The starting design was a 92-residue minibinder modelled against a DUF6950 domain-containing protein from Rhizorhabdus, which it met mainly through its first helix and second strand.

Target sequence: MMLGPYLEELLGARRQAGIHDCCTFPANWAIACGRPDPMQRWRGTYLTDEEAERMIGDAGDLALLFEVGMDDAGIREVSEPECGDIGVVDLLGHQAGAIFTGRRWAFVPATRGLGFVSLDPGAVVRLWRP

Starting binder sequence: QLEYERFELVIPFDKISKFPKSDVMEFLNLGVYFAAPNKPDLPYQVDVDITKKAITIVLRIVPGYEGKLPEDSRLYQFIQLFKRISEALAAL

Modelled complex:
Amino acid sequence: MMLGPYLEELLGARRQAGIHDCCTFPANWAIACGRPDPMQRWRGTYLTDEEAERMIGDAGDLALLFEVGMDDAGIREVSEPECGDIGVVDLLGHQAGAIFTGRRWAFVPATRGLGFVSLDPGAVVRLWRP
Amino acid sequence: QLEYERFELVIPFDKISKFPKSDVMEFLNLGVYFAAPNKPDLPYQVDVDITKKAITIVLRIVPGYEGKLPEDSRLYQFIQLFKRISEALAAL
């Protein structure tokens, strides 16, 4: 699947823990790329923001949770972002799962749908190519 | 191609504490949301950039379009926040 159509279908999506959130949004993209689900350990195990926060805390942080999931899925880590890469980025001191679009990072905002932002390279905590 | 007026707002991190946190967060949430459908046929475009030193928001808007917006719309609210924060920064 192409990244553009994938993102376009999500512009109206409701933010919902376990369905459309900072973890499932990048994981669903990896699946669309033909990869095993990086969220297979956690999908269906949480339904609320509180449960999601506990899940992330049990892993240590979001970057560590993603590392486990990406290792499970056999998705390689990379050092320089290219369009379609999945990252954990630092947004004003908070980690978020995001997809690089070639210029901007797409992520699931507190409101709904998608948020887009340009970031310094130093904001990229970890990066994978699905 | 639509012709836009361009407005730029730079909020340095060393001044961001001068603003109510809720206003900054509301403004950013609206900004990143309105950045999503950045297409050349829209009467507005928004870009959000976060660096080590500042948050930069660029608003491009067709002249006169603001006057056509419902005052209870999220986009109207965003434009009013943009103006308020710009004025407050200019006063510092």

On the binder's first helix, V32 rested against target F107 and G115 and formed a backbone hydrogen bond with target F116. On the second strand, V48 and I50 paired their backbones with target S118 and leaned on target V117. Binder F13, I50 and I55 gathered around target L92. All structures and binding outcomes described here were estimated computationally, and none was measured.

The first variant combined L28R and A35K in the first helix. L28 had only grazed target L92, while the backbone of A35 hydrogen-bonded to target R104. The variant showed greatly reduced predicted binding and could not be placed reliably on the target. Long, positively charged side chains may have been hard to fit beside a leucine and an arginine, though either edit could have been responsible. The start remained the working design.

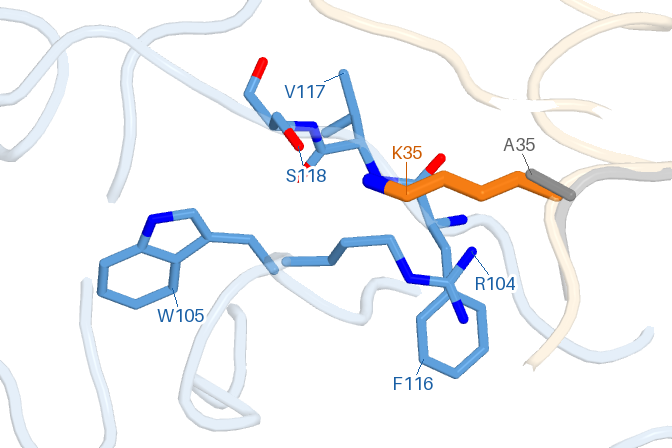
A35K overlaid on the earlier pose near target R104, F116 and S118, with the old side chain gray, the new one orange and target residues blue. Dashes in these pictures mark polar contacts in a single prediction; the description keeps to bonds found in a majority of the models.

Next came F13M, in a loop touching target L92, and D49E, on the second strand against target S118. With both present, the binder's hold was predicted to tighten, and this became the working design. Each new residue kept its predecessor's partner, so the contacts did not explain the gain. Flexible methionine or the longer glutamate may simply have fitted more comfortably.

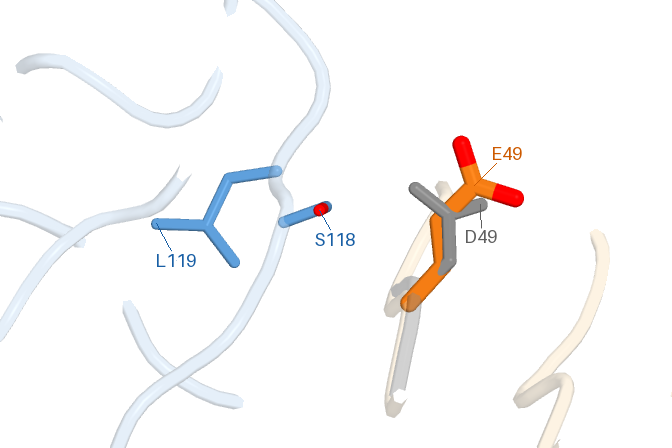
D49E beside target S118 and L119.

A35G and A36I changed neighbouring helix alanines, the first bonded to target R104 and the second resting on target F116. The computed consequence was a large loss of binding, and both were dropped. G35 kept the backbone bond, but I36 lay against target L11 instead of F116. Glycine can destabilize a helix, and branched isoleucine may have been too bulky for the alanine's place.

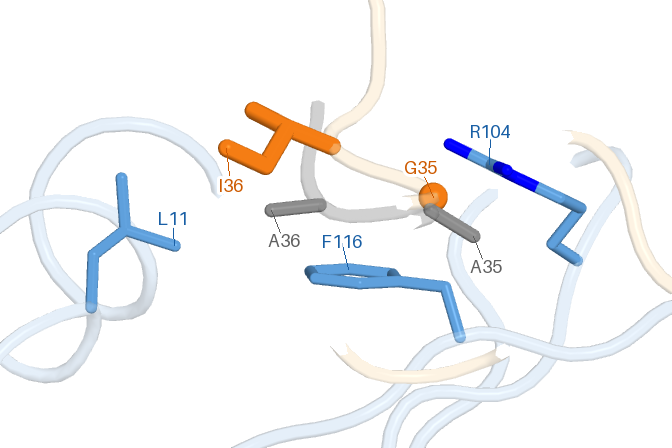
A35G and A36I with target L11, R104 and F116.

A36S was then paired with D47E on the second strand. In the working design, A36 touched target F116, and D47 formed salt bridges with target R103 and R104. Predicted binding was about level, and the pair was not kept. S36 still met F116, E47 only brushed R103, and binder R74 no longer sat near the like-charged target R112. This suggested that a small serine was tolerated and that the salt bridges were dispensable, unless opposing effects cancelled.

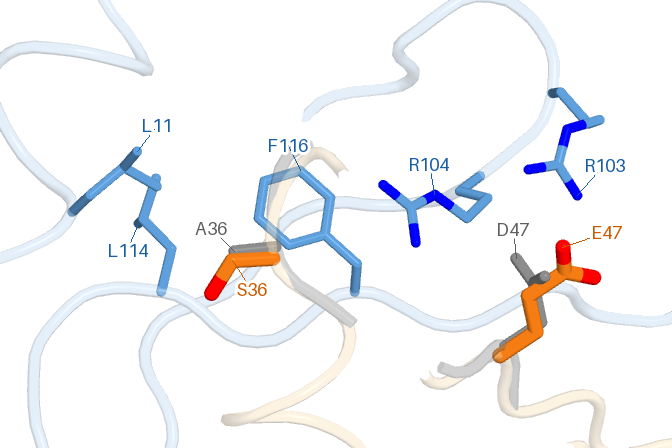
A36S and D47E with target R103, R104 and F116.

V48L stood alone, at a strand position that touched target V117 and paired with the backbone of target S118. The model classed it as strongly affinity-reducing, so valine stayed. Leucine retained these interactions, leaving no obvious cause in the contacts. Valine branches close to the backbone and suits strands well, and leucine's longer shape may have disturbed a close fit.

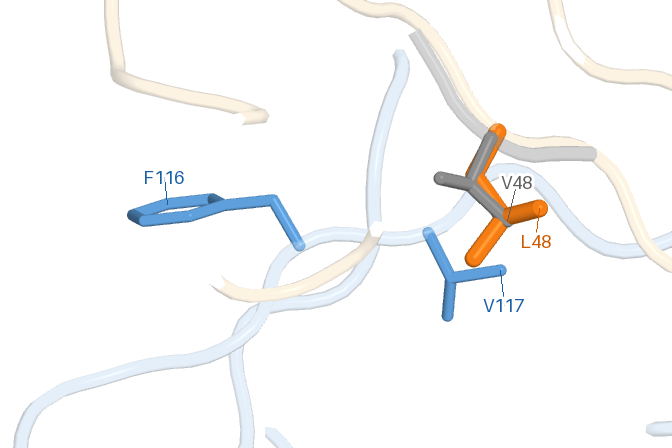
V48L next to target F116 and V117.

The following variant carried A35L and I50K. A35 had bonded to target R104, while I50 lay against target L92 and V117 and paired with S118. With these edits in place, predicted binding fell sharply, and neither was retained. No dependable bound arrangement emerged. Burying lysine's charge among hydrophobic residues was a plausible cost, as was crowding at binder position 35.

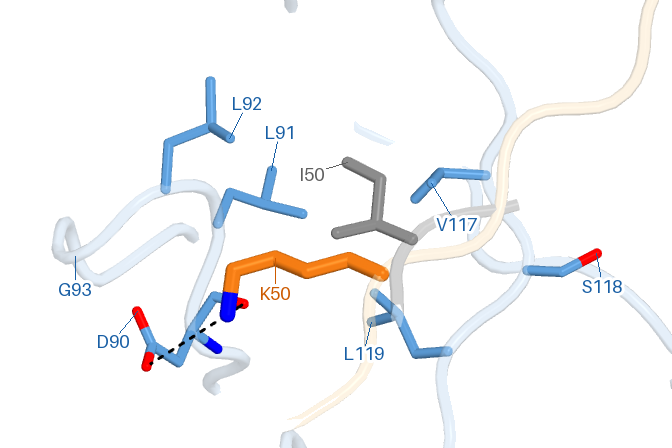
I50K among target L91, L92, V117 and L119.

V32I enlarged the helix residue facing target F107 and G115, while E49A shortened the strand residue lying on target S118. This variant showed reduced binding in the model and was set aside. I32 touched target F107, G115 and F116 but lost the backbone hydrogen bond to F116, and A49 scarcely reached target V117 and S118. The larger side chain may have held the helix away, although the loss of glutamate's contact could also have mattered.

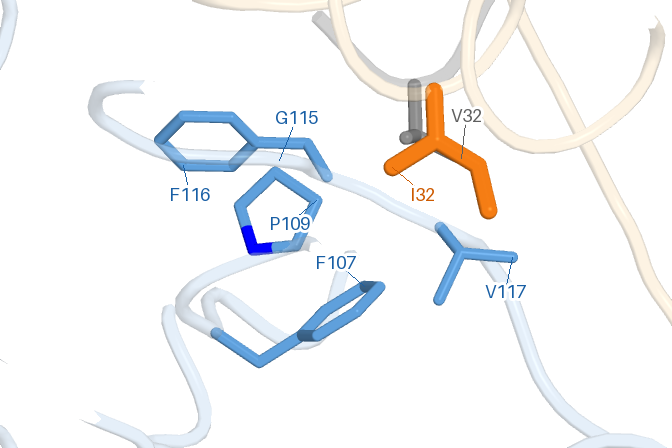
V32I facing target F107, G115 and F116.

A35I and I50L returned to the alanine bonded to target R104 and the isoleucine against target L92 and V117. Together they were predicted to loosen the binder's hold greatly, and the working design stood. The model gave no trustworthy placement from which to read contacts. Both edits preserved hydrophobic character, which pointed to size or shape as the problem without showing at which position.

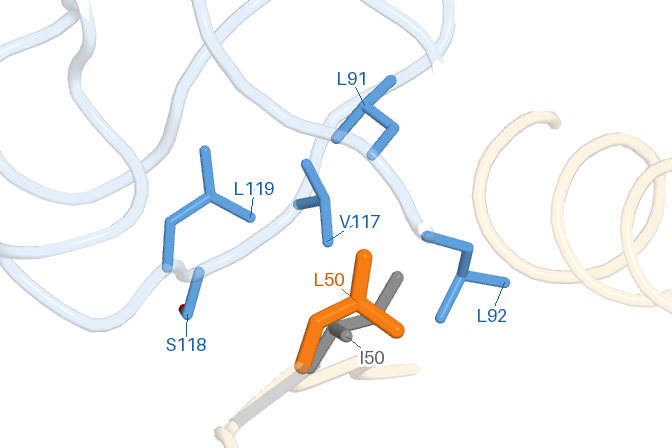
I50L with target L91, L92, V117 and S118.

L28M and P37Y both lay in the first helix, where L28 skimmed target L92 and P37 rested on target F116. The predicted result was a large loss, and both were discarded. M28 made no lasting contact, while Y37 lay against target L11 and hydrogen-bonded to its backbone. These new contacts did not account for the loss, though accommodating the large ring may have shifted the helix unfavourably.

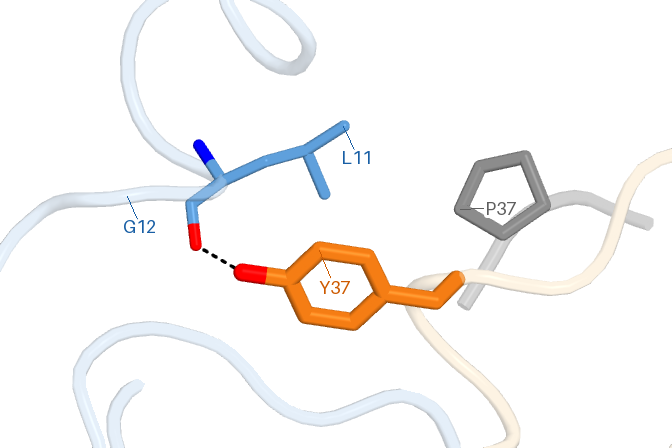
P37Y near target L11 and G12, with the old binder overlaid on the new pose.

Y33M replaced a helix residue lying against target R112, and V48Y replaced the strand valine on target V117. Computed binding was far down on the working design, which stayed as it was. The complex had no reliable geometry. Given the result for V48L alone, an oversized residue at position 48 was a likely cause, but removing the ring at position 33 may have contributed.

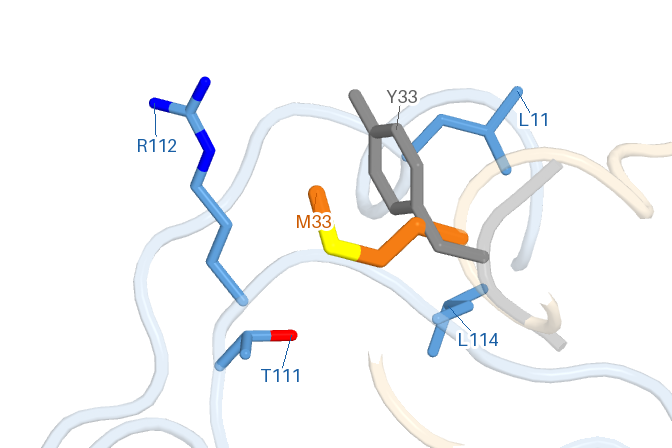
Y33M with target L11, T111, R112 and L114.

I50S changed only the strand isoleucine that touched target L92 and V117 and paired with S118. It was predicted to be affinity-reducing and was not carried forward. Serine made backbone hydrogen bonds with target S118 and D120 but gave up the hydrophobic contacts, while binder L28 settled against L92. Strand pairing apparently could not make up for the missing side-chain packing.

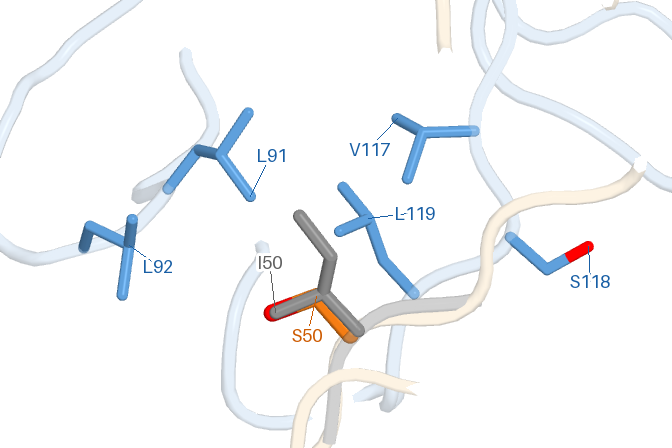
I50S beside target L92, V117, S118 and L119.

V32A trimmed the helix residue that sat on target F107 and G115 and bonded to the backbone of F116. With alanine in place, predicted binding rose, and the edit joined the working design. A32 preserved all these interactions, while binder M25 gained contact with target L92 and H94, and binder L28 with L92. The smaller side chain probably let the helix seat more closely, consistent with the loss of the backbone bond when isoleucine stood there.

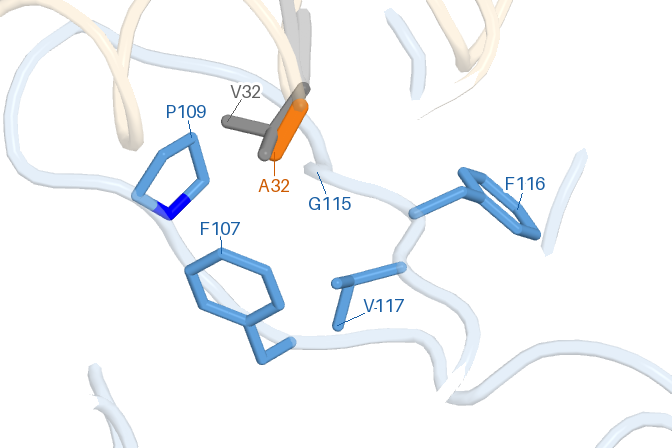
V32A with target F107, P109, G115 and F116.

P37Q and I55F followed. In the new working design, P37 had no persistent partner, and I55, on the third strand, touched target L92. The variant showed improved predicted binding, and both edits were kept. Q37 hydrogen-bonded to the backbone of target L11, and F55 stayed on L92. Binder A36 gained target L114 and G115, and binder I50 gained target L91, although binder M25 left L92. The aromatic ring may have covered that leucine better, or glutamine may have relieved a helix constrained by proline. A bond to L11 was no guarantee, since Y37 had also made one.

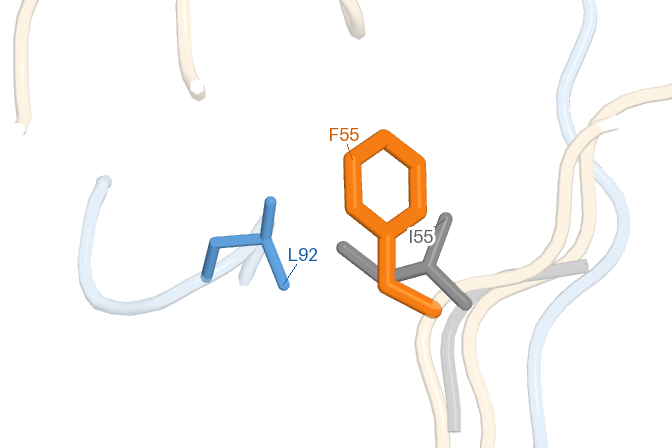
I55F beside target L92.

N29W and A32N altered adjacent turns of the first helix. N29 had touched target P109 and A110 and bonded to the A110 backbone, while A32 sat on target F107 and G115. With both present, the hold was expected to loosen severely, so neither was adopted. No convincing complex was obtained. Tryptophan may have sacrificed the hydrogen bond, and asparagine may have been too large and polar for the space at position 32.

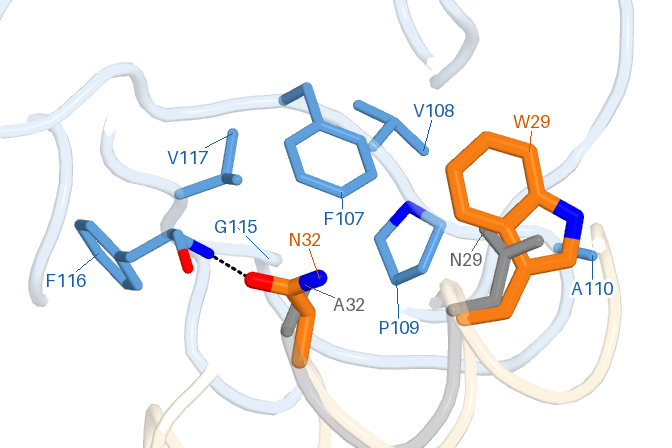
N29W and A32N with target F107, P109, A110 and G115.

K52L changed a loop residue whose backbone bonded to target D120, and R74F changed a second-helix arginine lying against the like-charged target R112. They made essentially no difference to modelled binding, and the working design was unchanged. L52 kept the backbone bond, F74 met target T111, and binder Y33 gained a hydrogen bond to R112. Relieving the repulsion seemed to be worth little, unless removing lysine near the acidic D120 offset it.

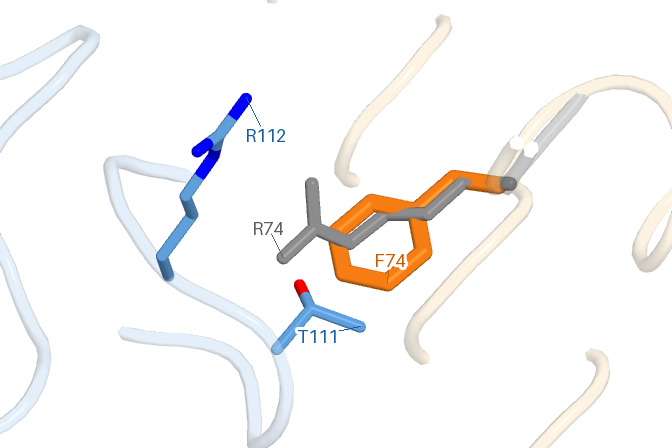
R74F near target T111 and R112.

A36N and N38D lay where the first helix gave way to a loop. A36 had nestled against target L114, G115 and F116, while N38 just reached target R104. Predicted binding was down relative to the working design, and the pair was left out. N36 only skimmed target L11, L114 and F116, and D38 had no stable partner. Binder Q37 also lost its bond to L11, and binder R74 its packing on target R112. Asparagine may have lifted the helix end, although its effect was not isolated.

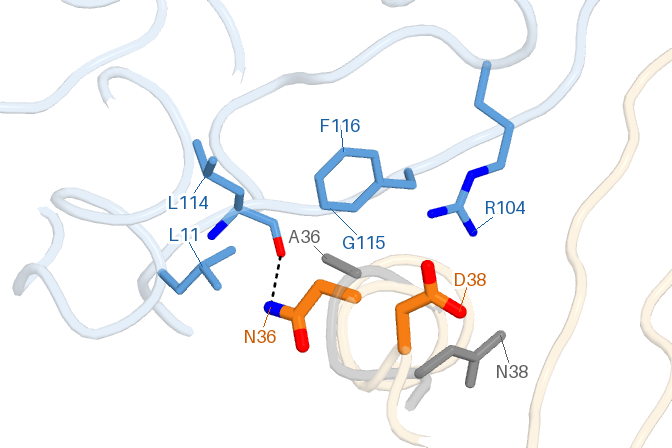
A36N and N38D with target L11, R104, L114, G115 and F116.

The best design overall carried F13M, V32A, P37Q, D49E and I55F. Its predicted binding was far better than that of the start, and its interface was modelled with confidence.

Final binder sequence: QLEYERFELVIPMDKISKFPKSDVMEFLNLGAYFAAQNKPDLPYQVDVEITKKAFTIVLRIVPGYEGKLPEDSRLYQFIQLFKRISEALAAL

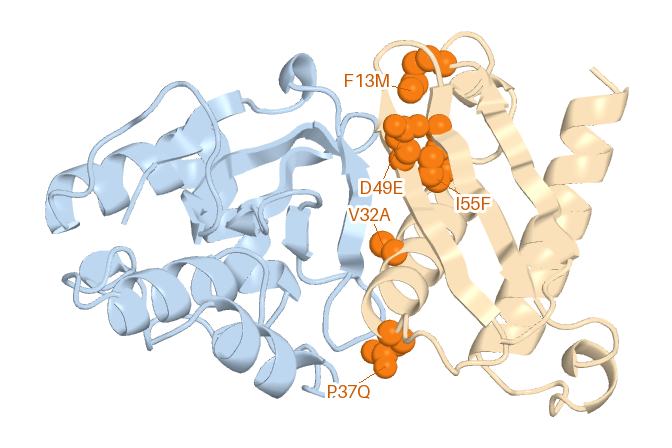
The whole final complex, with the target pale blue, the binder pale orange and side chains that differ from the start as orange spheres.

For this target, the predictions favoured a closely seated helix beside a strand paired with target S118. The helix did best with small side chains facing target F107 and L114 to F116: alanine at binder position 32, and alanine or perhaps serine at 36. Alanine also looked safest at 35, although every replacement there came with another edit. On the strand, single edits supported valine at 48 and isoleucine at 50, both hydrophobic and branched near the backbone, against target V117.

Around target L92, the favoured design placed hydrophobic M13 and F55, with polar E49 on target S118 and Q37 reaching the backbone of target L11, though these were supported only as pairs of edits. Binder positions 47, 52 and 74 appeared more forgiving. The predictions argued against adding bulk at binder positions 32, 35, 36 and 48, and against placing a polar or charged side chain at 50.